A nanobody against Synechocystis glutaminase

The target is glutaminase (glsA) from Synechocystis sp.: MGIGVNSDPKVVHHQSIPKPNAMAIANYRAITTKQWQTWVEAARLQALNGKLPQYIPQLSLVDPGNFALDIGDQNGIIYEAGDTDLTFSLMSVVKPFLWLYILHHRGWQWAEQKVGDRPSHLPFNSVEQLEQDGGYPRNTMVNSGAICLAGHIPGATIEQRCENFLTWLNHTAQCQLWLDQELLASVHSLPNPRNLAIAHLLAAKGYVEDATLALETYNQLCCLSGCLKDLFKLGLMLQCPQPPLQPDTTARVKATMAKAGLYEMSEAFFRRTGFICKSGVSGLILACLPAPSPTIFACYSPPLNEEGNPVAPLALLEFLAEFTSRN

The starting nanobody, numbered sequentially along its chain, is: EVQLVESGGGLVQPGGSLRLSCAASGFTFSSWGMGWYRQAPGKGRELVAGIYFGGSTRYADSVKGRFTISRDNAKNTLYLQMNSLRPEDTAVYYCALGTRDSSGEHTQYWGQGTLVTVSS

Co-folded model of the target and the binder:
């Protein structure tokens, strides 16, 4: 994908000049504003084929036409569209950062005793998958893994555990995330028997000490909210980690995202595109793009497909993958 | 094969009403979300009203309470009822459809447009 070299009529007795693959960063910055605008229009038209989630009342009430996009790297924004002041909950997008927190503070050797790193082929909230695996969660991108890890955040109370995680994340990524208390109340107003069963199975099998503590901490983490700028900075932290974060720690998080970040389509999508993604049911995709320079895609669009991935952000990534594979 | 043909535009005074129609053919009409877009001179195209798969609707803030999108699956027709029209509603109005085929290919279809002019 895309290199700025003129390998042209230099030549002479017919030496080929290798083209460096390093033009991938130039490819993203070489994409014209008109091309981006065309893709955004097409993606937002596709979003008309999606649906809002109905099982969380606050999410079912958002404007389905909400849209915000940043793509960029550590040197700044390449392209921006939509209303970047919109706020949203992270929902499942919090899961990579919970994994990062645990790996950073507890280390891989401890963490692998609690959660695996294999994909799941049953739904993200499957009690059946957890039962088949003897209570050992497949990975941290599914509910069982995330609930398990939430049960290991230190703190004397649920609120302190959430605050410890939130304070760490905001400081480390330079974000201004907050716990959305109204969304949390909405989550509490609904029964979630699958997550409750997961938490009890984890406790019964010894993966968490307290099912209620683990589940409620997880619920609060899913209600952390921010804006597009925060989502972009979370992606930048994964792509460009700064001390005390170690690069191999963020690399492990990204490896799990590639296997499991887009539900059932995760492995196939990664094999086809090289894009490392995590989606959330509020309408988010955060993606790490392959390039000679680490590139971040952060997009918010509420309508979801049948698998639970946001329609417009996914379409944009598909357009971008098609374009970069041809150039 | 896919065709979208808008009609119903015209000149109308401020405060007036128009009903736009989009006759659709060449696809299974009820299986897709559709939208009305508009483009004023010198401006980008914007979504005015959408009807999502499953029936929910969305309106741009500038038209809420004044415009109503609807569809008639028996006639394969999308409608936009526009009431209390204002000069800033002057634009070419397009109906639009995005599809994704079984191979994963995305296609966008736009009609030819119908001009709405709101002027005294």

Every structure and binding effect here is inferred by computation rather than observed.

Round 1. G33L/H106F probably impairs binding severely, the prediction says, so we keep the start as our working design. There, G33 in CDR1 hydrogen-bonds through its backbone to target N49, and H106 in CDR3 hydrogen-bonds to target Q46 and E318. The variant cannot be placed reliably. Leucine may crowd a backbone that needs to lie close, but either mutation could be responsible.

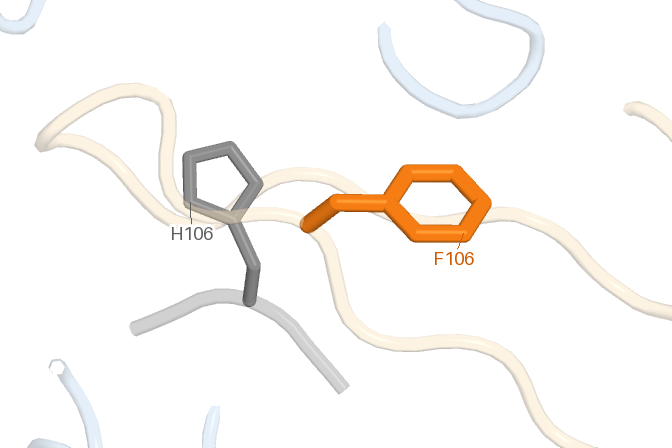
H106F, with the old binder laid onto the new pose; old side chains are gray, new ones orange, and target residues, wherever drawn, blue. Dashes in these pictures mark polar contacts in a single prediction; the discussion ignores those that don't recur across predictions.

Round 2. Once R58N/A96Q is introduced, the predicted interaction weakens sharply. R58 in CDR2 forms a salt bridge with target D63, while A96 in CDR3 rests against target L45. The variant has no dependable pose, but a longer, polar glutamine plausibly fits poorly against that leucine. We keep neither mutation.

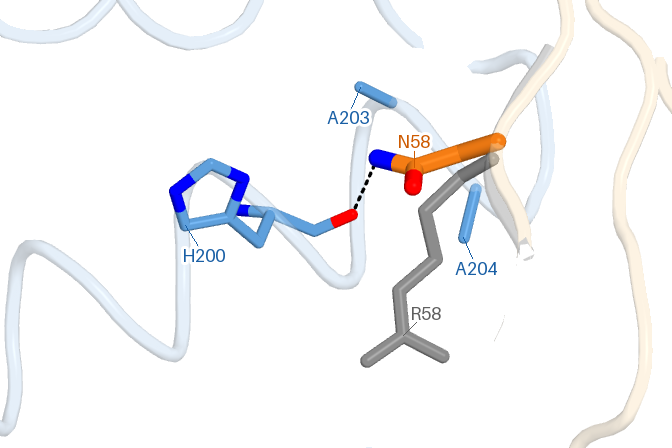
R58N, with the old binder laid onto the new pose, beside target H200, A203 and A204.

Round 3. The modelled grip of the L97I/Q108F variant loosens greatly. Both positions lie in CDR3, where L97 grazes target L45 and Q108 lies against target A42 and L45. With no trustworthy placement of the variant, the contacts don't explain the loss. The working design stands.

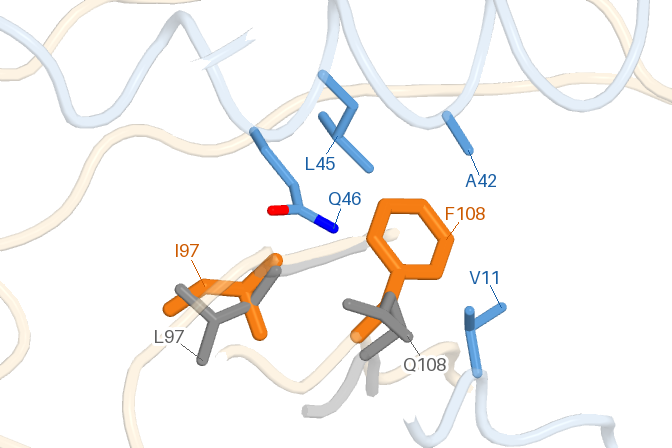
L97I/Q108F, with the old binder overlaid on the new pose, beside target V11, A42, L45 and Q46.

Round 4. Put simply, F53T/H106W is predicted to make this binder stick more tightly. In CDR2, T53 keeps the backbone-to-backbone hydrogen bond with target L48 and adds another to that backbone, giving up contact with target K51. W106 loses histidine's hydrogen bond to target Q46, but its larger ring reaches target V311. The pose shifts, and the backbone of binder T107 now bonds to Q46. Either the hydroxyl or the broader ring could explain the gain, and we carry both forward.

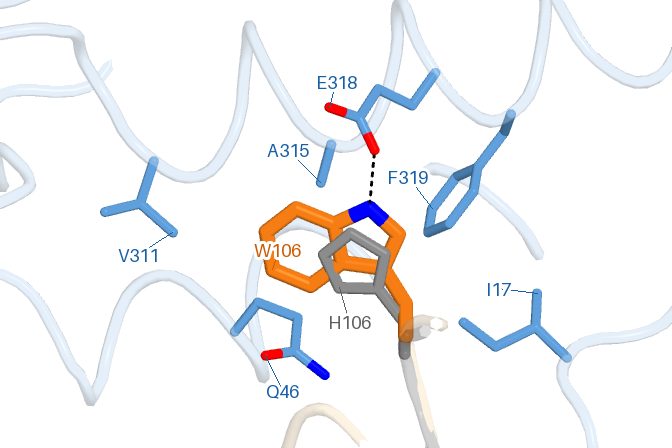
H106W, with the old binder overlaid on the new pose, among target Q46, V311, A315, E318 and F319.

Round 5. If M34I/G50Q is made, the binder is expected to bind about equally well. In CDR1, residue 34 skims target L48 before and after, while Q50 in CDR2 makes fuller contact with it than glycine does. The shifted pose adds contacts near the target's N-terminus but costs binder T53 its extra hydrogen bond, perhaps an even trade. We keep the working design.

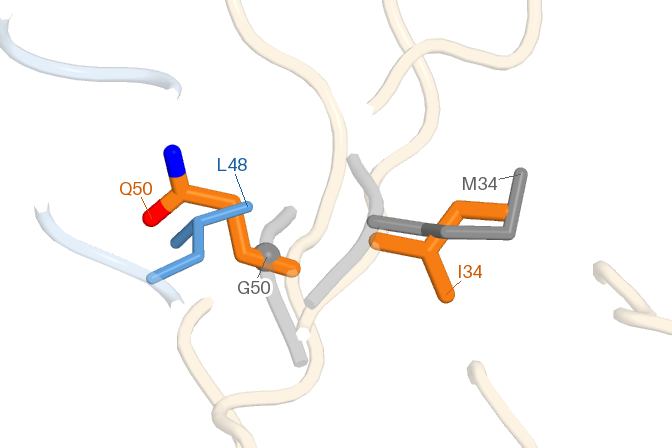
M34I/G50Q beside target L48.

Round 6. Once T53F/A96W is made, the computed interaction is badly undermined, and no convincing pose emerges. T53F restores a residue that the starting binder accommodates, so suspicion falls on A96W, which puts a very large ring where alanine meets target L45. We drop both.

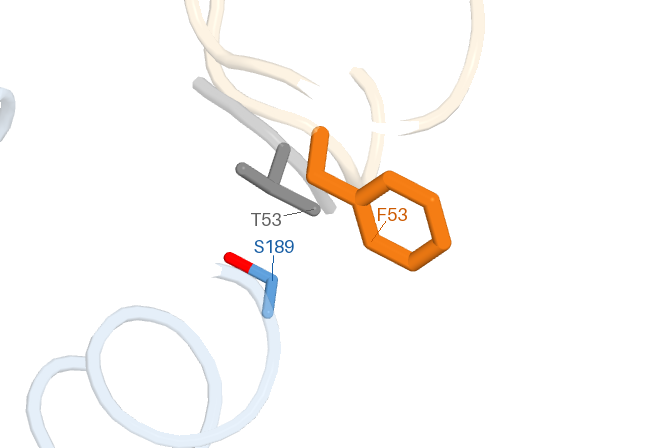
T53F, with the old binder laid onto the new pose, beside target S189.

Round 7. G50A/R58S probably improves binding, according to the model. A50 brings a methyl group against target L48. S58 touches target P64, giving up arginine's salt bridge to target D63 but also removing a positive charge near target R44. As the pose shifts, binder T53 and W106 gain contacts with target N49, while binder T99 and R100 lose their bonds to target Q46 and E318. Better packing or less repulsion may outweigh those losses, and both mutations join the working design.

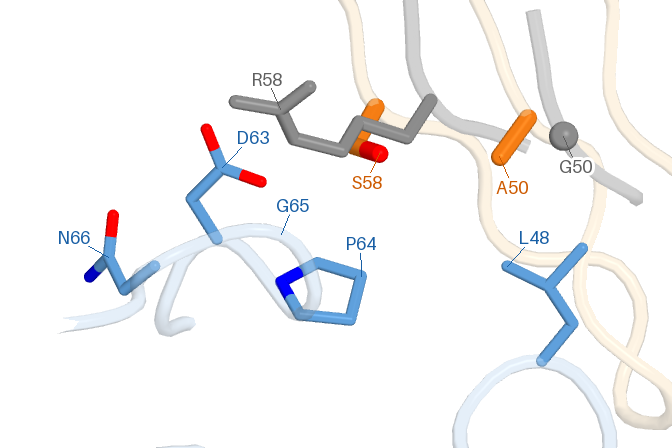
G50A/R58S with target L48, D63, P64, G65 and N66.

Round 8. Once G33W/G35V is introduced, the predicted interaction weakens drastically, leaving no reliable pose. Of these CDR1 glycines, G33 bonds to target N49 and G35 brushes target L48. As in the first round, bulk at 33 may obstruct the backbone's approach, though valine could contribute. Both glycines stay.

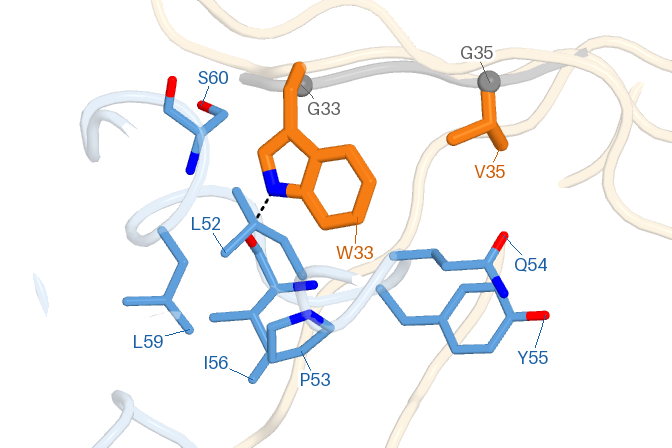
G33W/G35V, with the old binder overlaid on the new pose, near target L52, Y55, I56 and L59.

Round 9. The modelled grip of the M34I/G35S variant neither tightens nor loosens appreciably. Residue 34 still only skims target L48. S35 now presses against that leucine, but binder A50 loses its own packing there, so one contact may simply replace another. We adopt neither mutation.

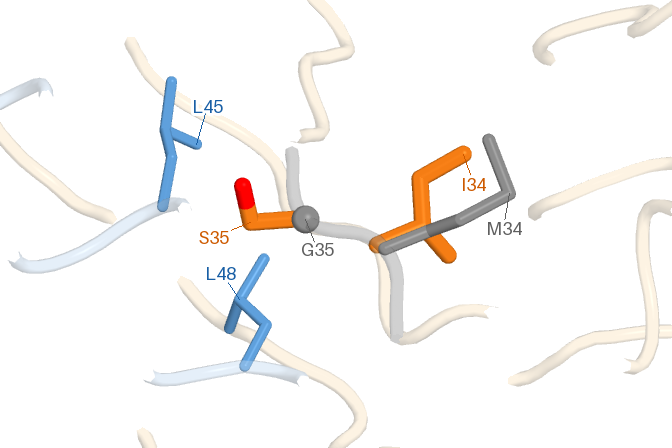
M34I/G35S beside target L45 and L48.

Round 10. Put simply, G33F/S56V is predicted to make this binder stick far less tightly. S56 in CDR2 has only glancing contact with target P64, whereas G33 holds the backbone bond to target N49. The variant cannot be positioned with confidence, and crowding at 33 is again the likelier cause, though it isn't isolated. The working design stands.

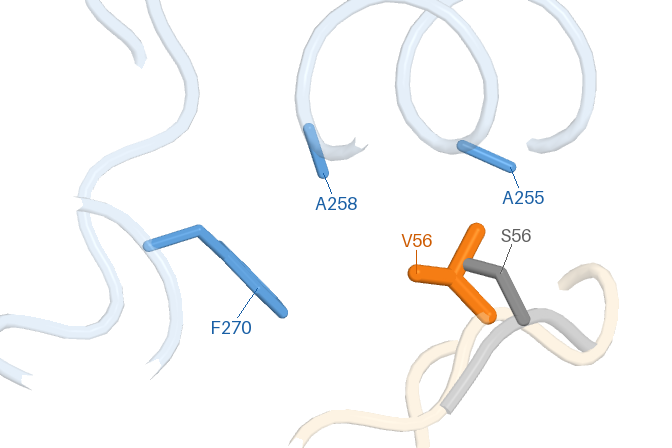
S56V, with the old binder laid onto the new pose, near target A255, A258 and F270.

Round 11. If G35A/G98S is made, the binder is expected to bind slightly better. In CDR3, S98 keeps glycine's backbone bond to target N49 and adds packing against target L45 and Q46, while A35 still hardly reaches target L48. The pose shifts: binder Y37 gains contact with target E41, but binder A50 loses its packing and T53 some hydrogen bonding. Serine may be filling a small gap, although we cannot separate the two mutations. Both go forward.

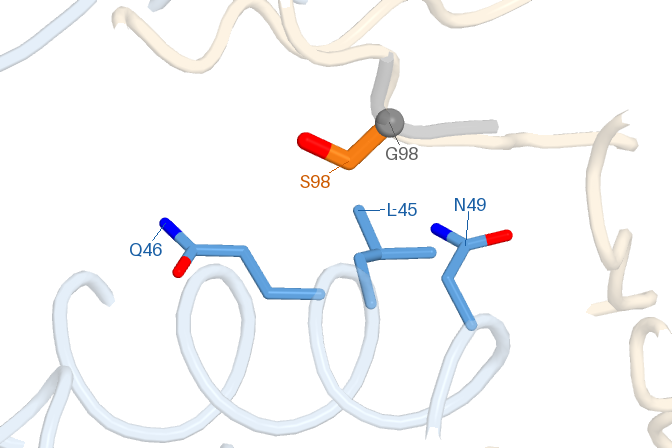
G98S with target L45, Q46 and N49.

Round 12. Once Y52W is made, the computed interaction is preserved much as in the working design. This CDR2 tyrosine hydrogen-bonds to the backbone of target P64 and G65. Tryptophan bonds instead to the backbone of target A47 and L48, and binder T53 loses its own backbone bond there. Both rings cover target L48, P64 and P303, which may be why either serves. We keep tyrosine.

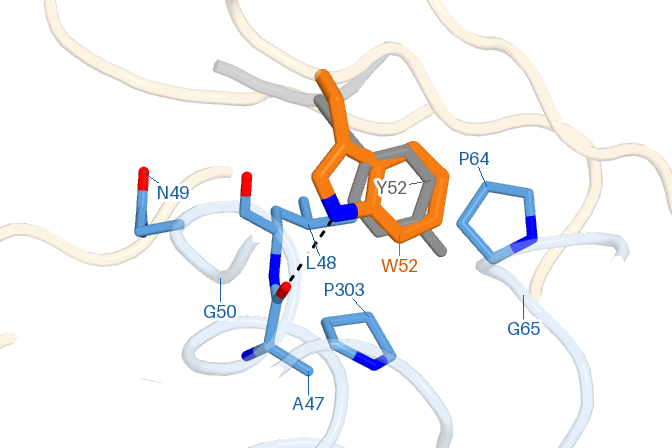
Y52W among target A47, L48, P64, G65 and P303.

Round 13. S58T/A96W probably impairs binding heavily, by this prediction, and yields no credible pose. Binder S58 only grazes the target loop from D63 to G65, while binder A96 sits directly against target L45. Threonine may play a part, but every large residue tried at 96 accompanies a steep loss, which suggests a lack of room. We discard the pair.

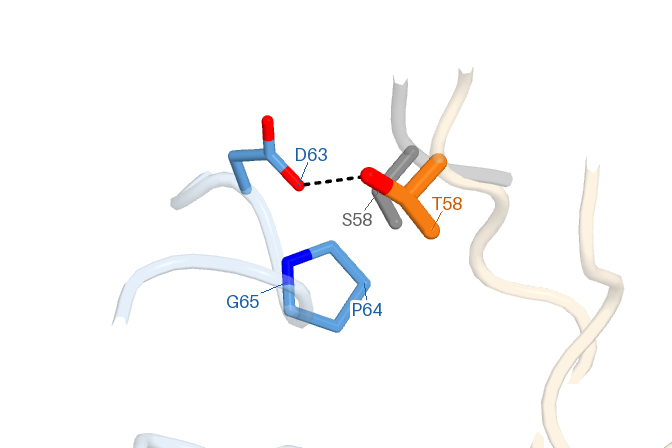
S58T beside target D63, P64 and G65.

Round 14. Once M34Y/L97Y is introduced, the predicted interaction persists essentially unaltered. Like the residues they replace, the tyrosines scarcely reach target L48 and L45, so these side chains probably point away from the interface. The shifted pose brings the binder's N-terminus to target H13, while binder Y52 and W106 each give up some contact. We keep neither mutation.

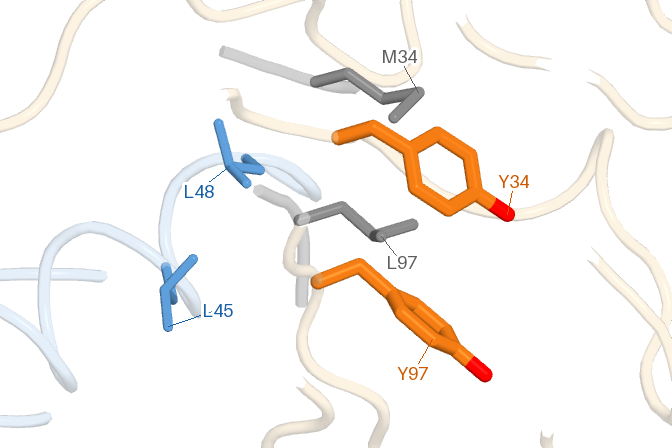
M34Y/L97Y with target L45 and L48.

The best design overall is the one from round 11. It carries G35A/G50A/F53T/R58S/G98S/H106W and is predicted, with a confidently modelled interface, to bind far better than the start.

Its sequence is: EVQLVESGGGLVQPGGSLRLSCAASGFTFSSWGMAWYRQAPGKGRELVAAIYTGGSTSYADSVKGRFTISRDNAKNTLYLQMNSLRPEDTAVYYCALSTRDSSGEWTQYWGQGTLVTVSS

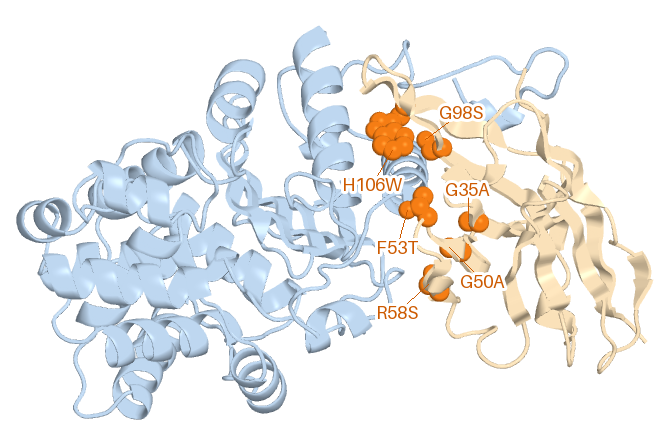
The final complex, with the target pale blue, the binder pale orange and side chains that differ from the start as orange spheres.

So what does this target want? The predictions favor a binder that lies close along the target helix from E41 to N49. Binder Y37, A96, S98, Q108 and W110 surround target L45, and the framework's R45 pairs with target E41. Backbone hydrogen bonds run from binder G33 and S98 to target N49, and from binder T53 to target L48.

On the binder, the predictions also favor an aromatic ring at 52 to cover target L48 and the nearby prolines. They prefer threonine at 53 together with tryptophan at 106, which ends up against target Q46 and N49, and small residues at 35, 50, 58 and 98, though all these gains come in pairs. Position 34 tolerates change without evident benefit. Above all, they argue against bulk at 33 and 96: neither is mutated alone, but every variant that enlarges either is predicted to bind far worse.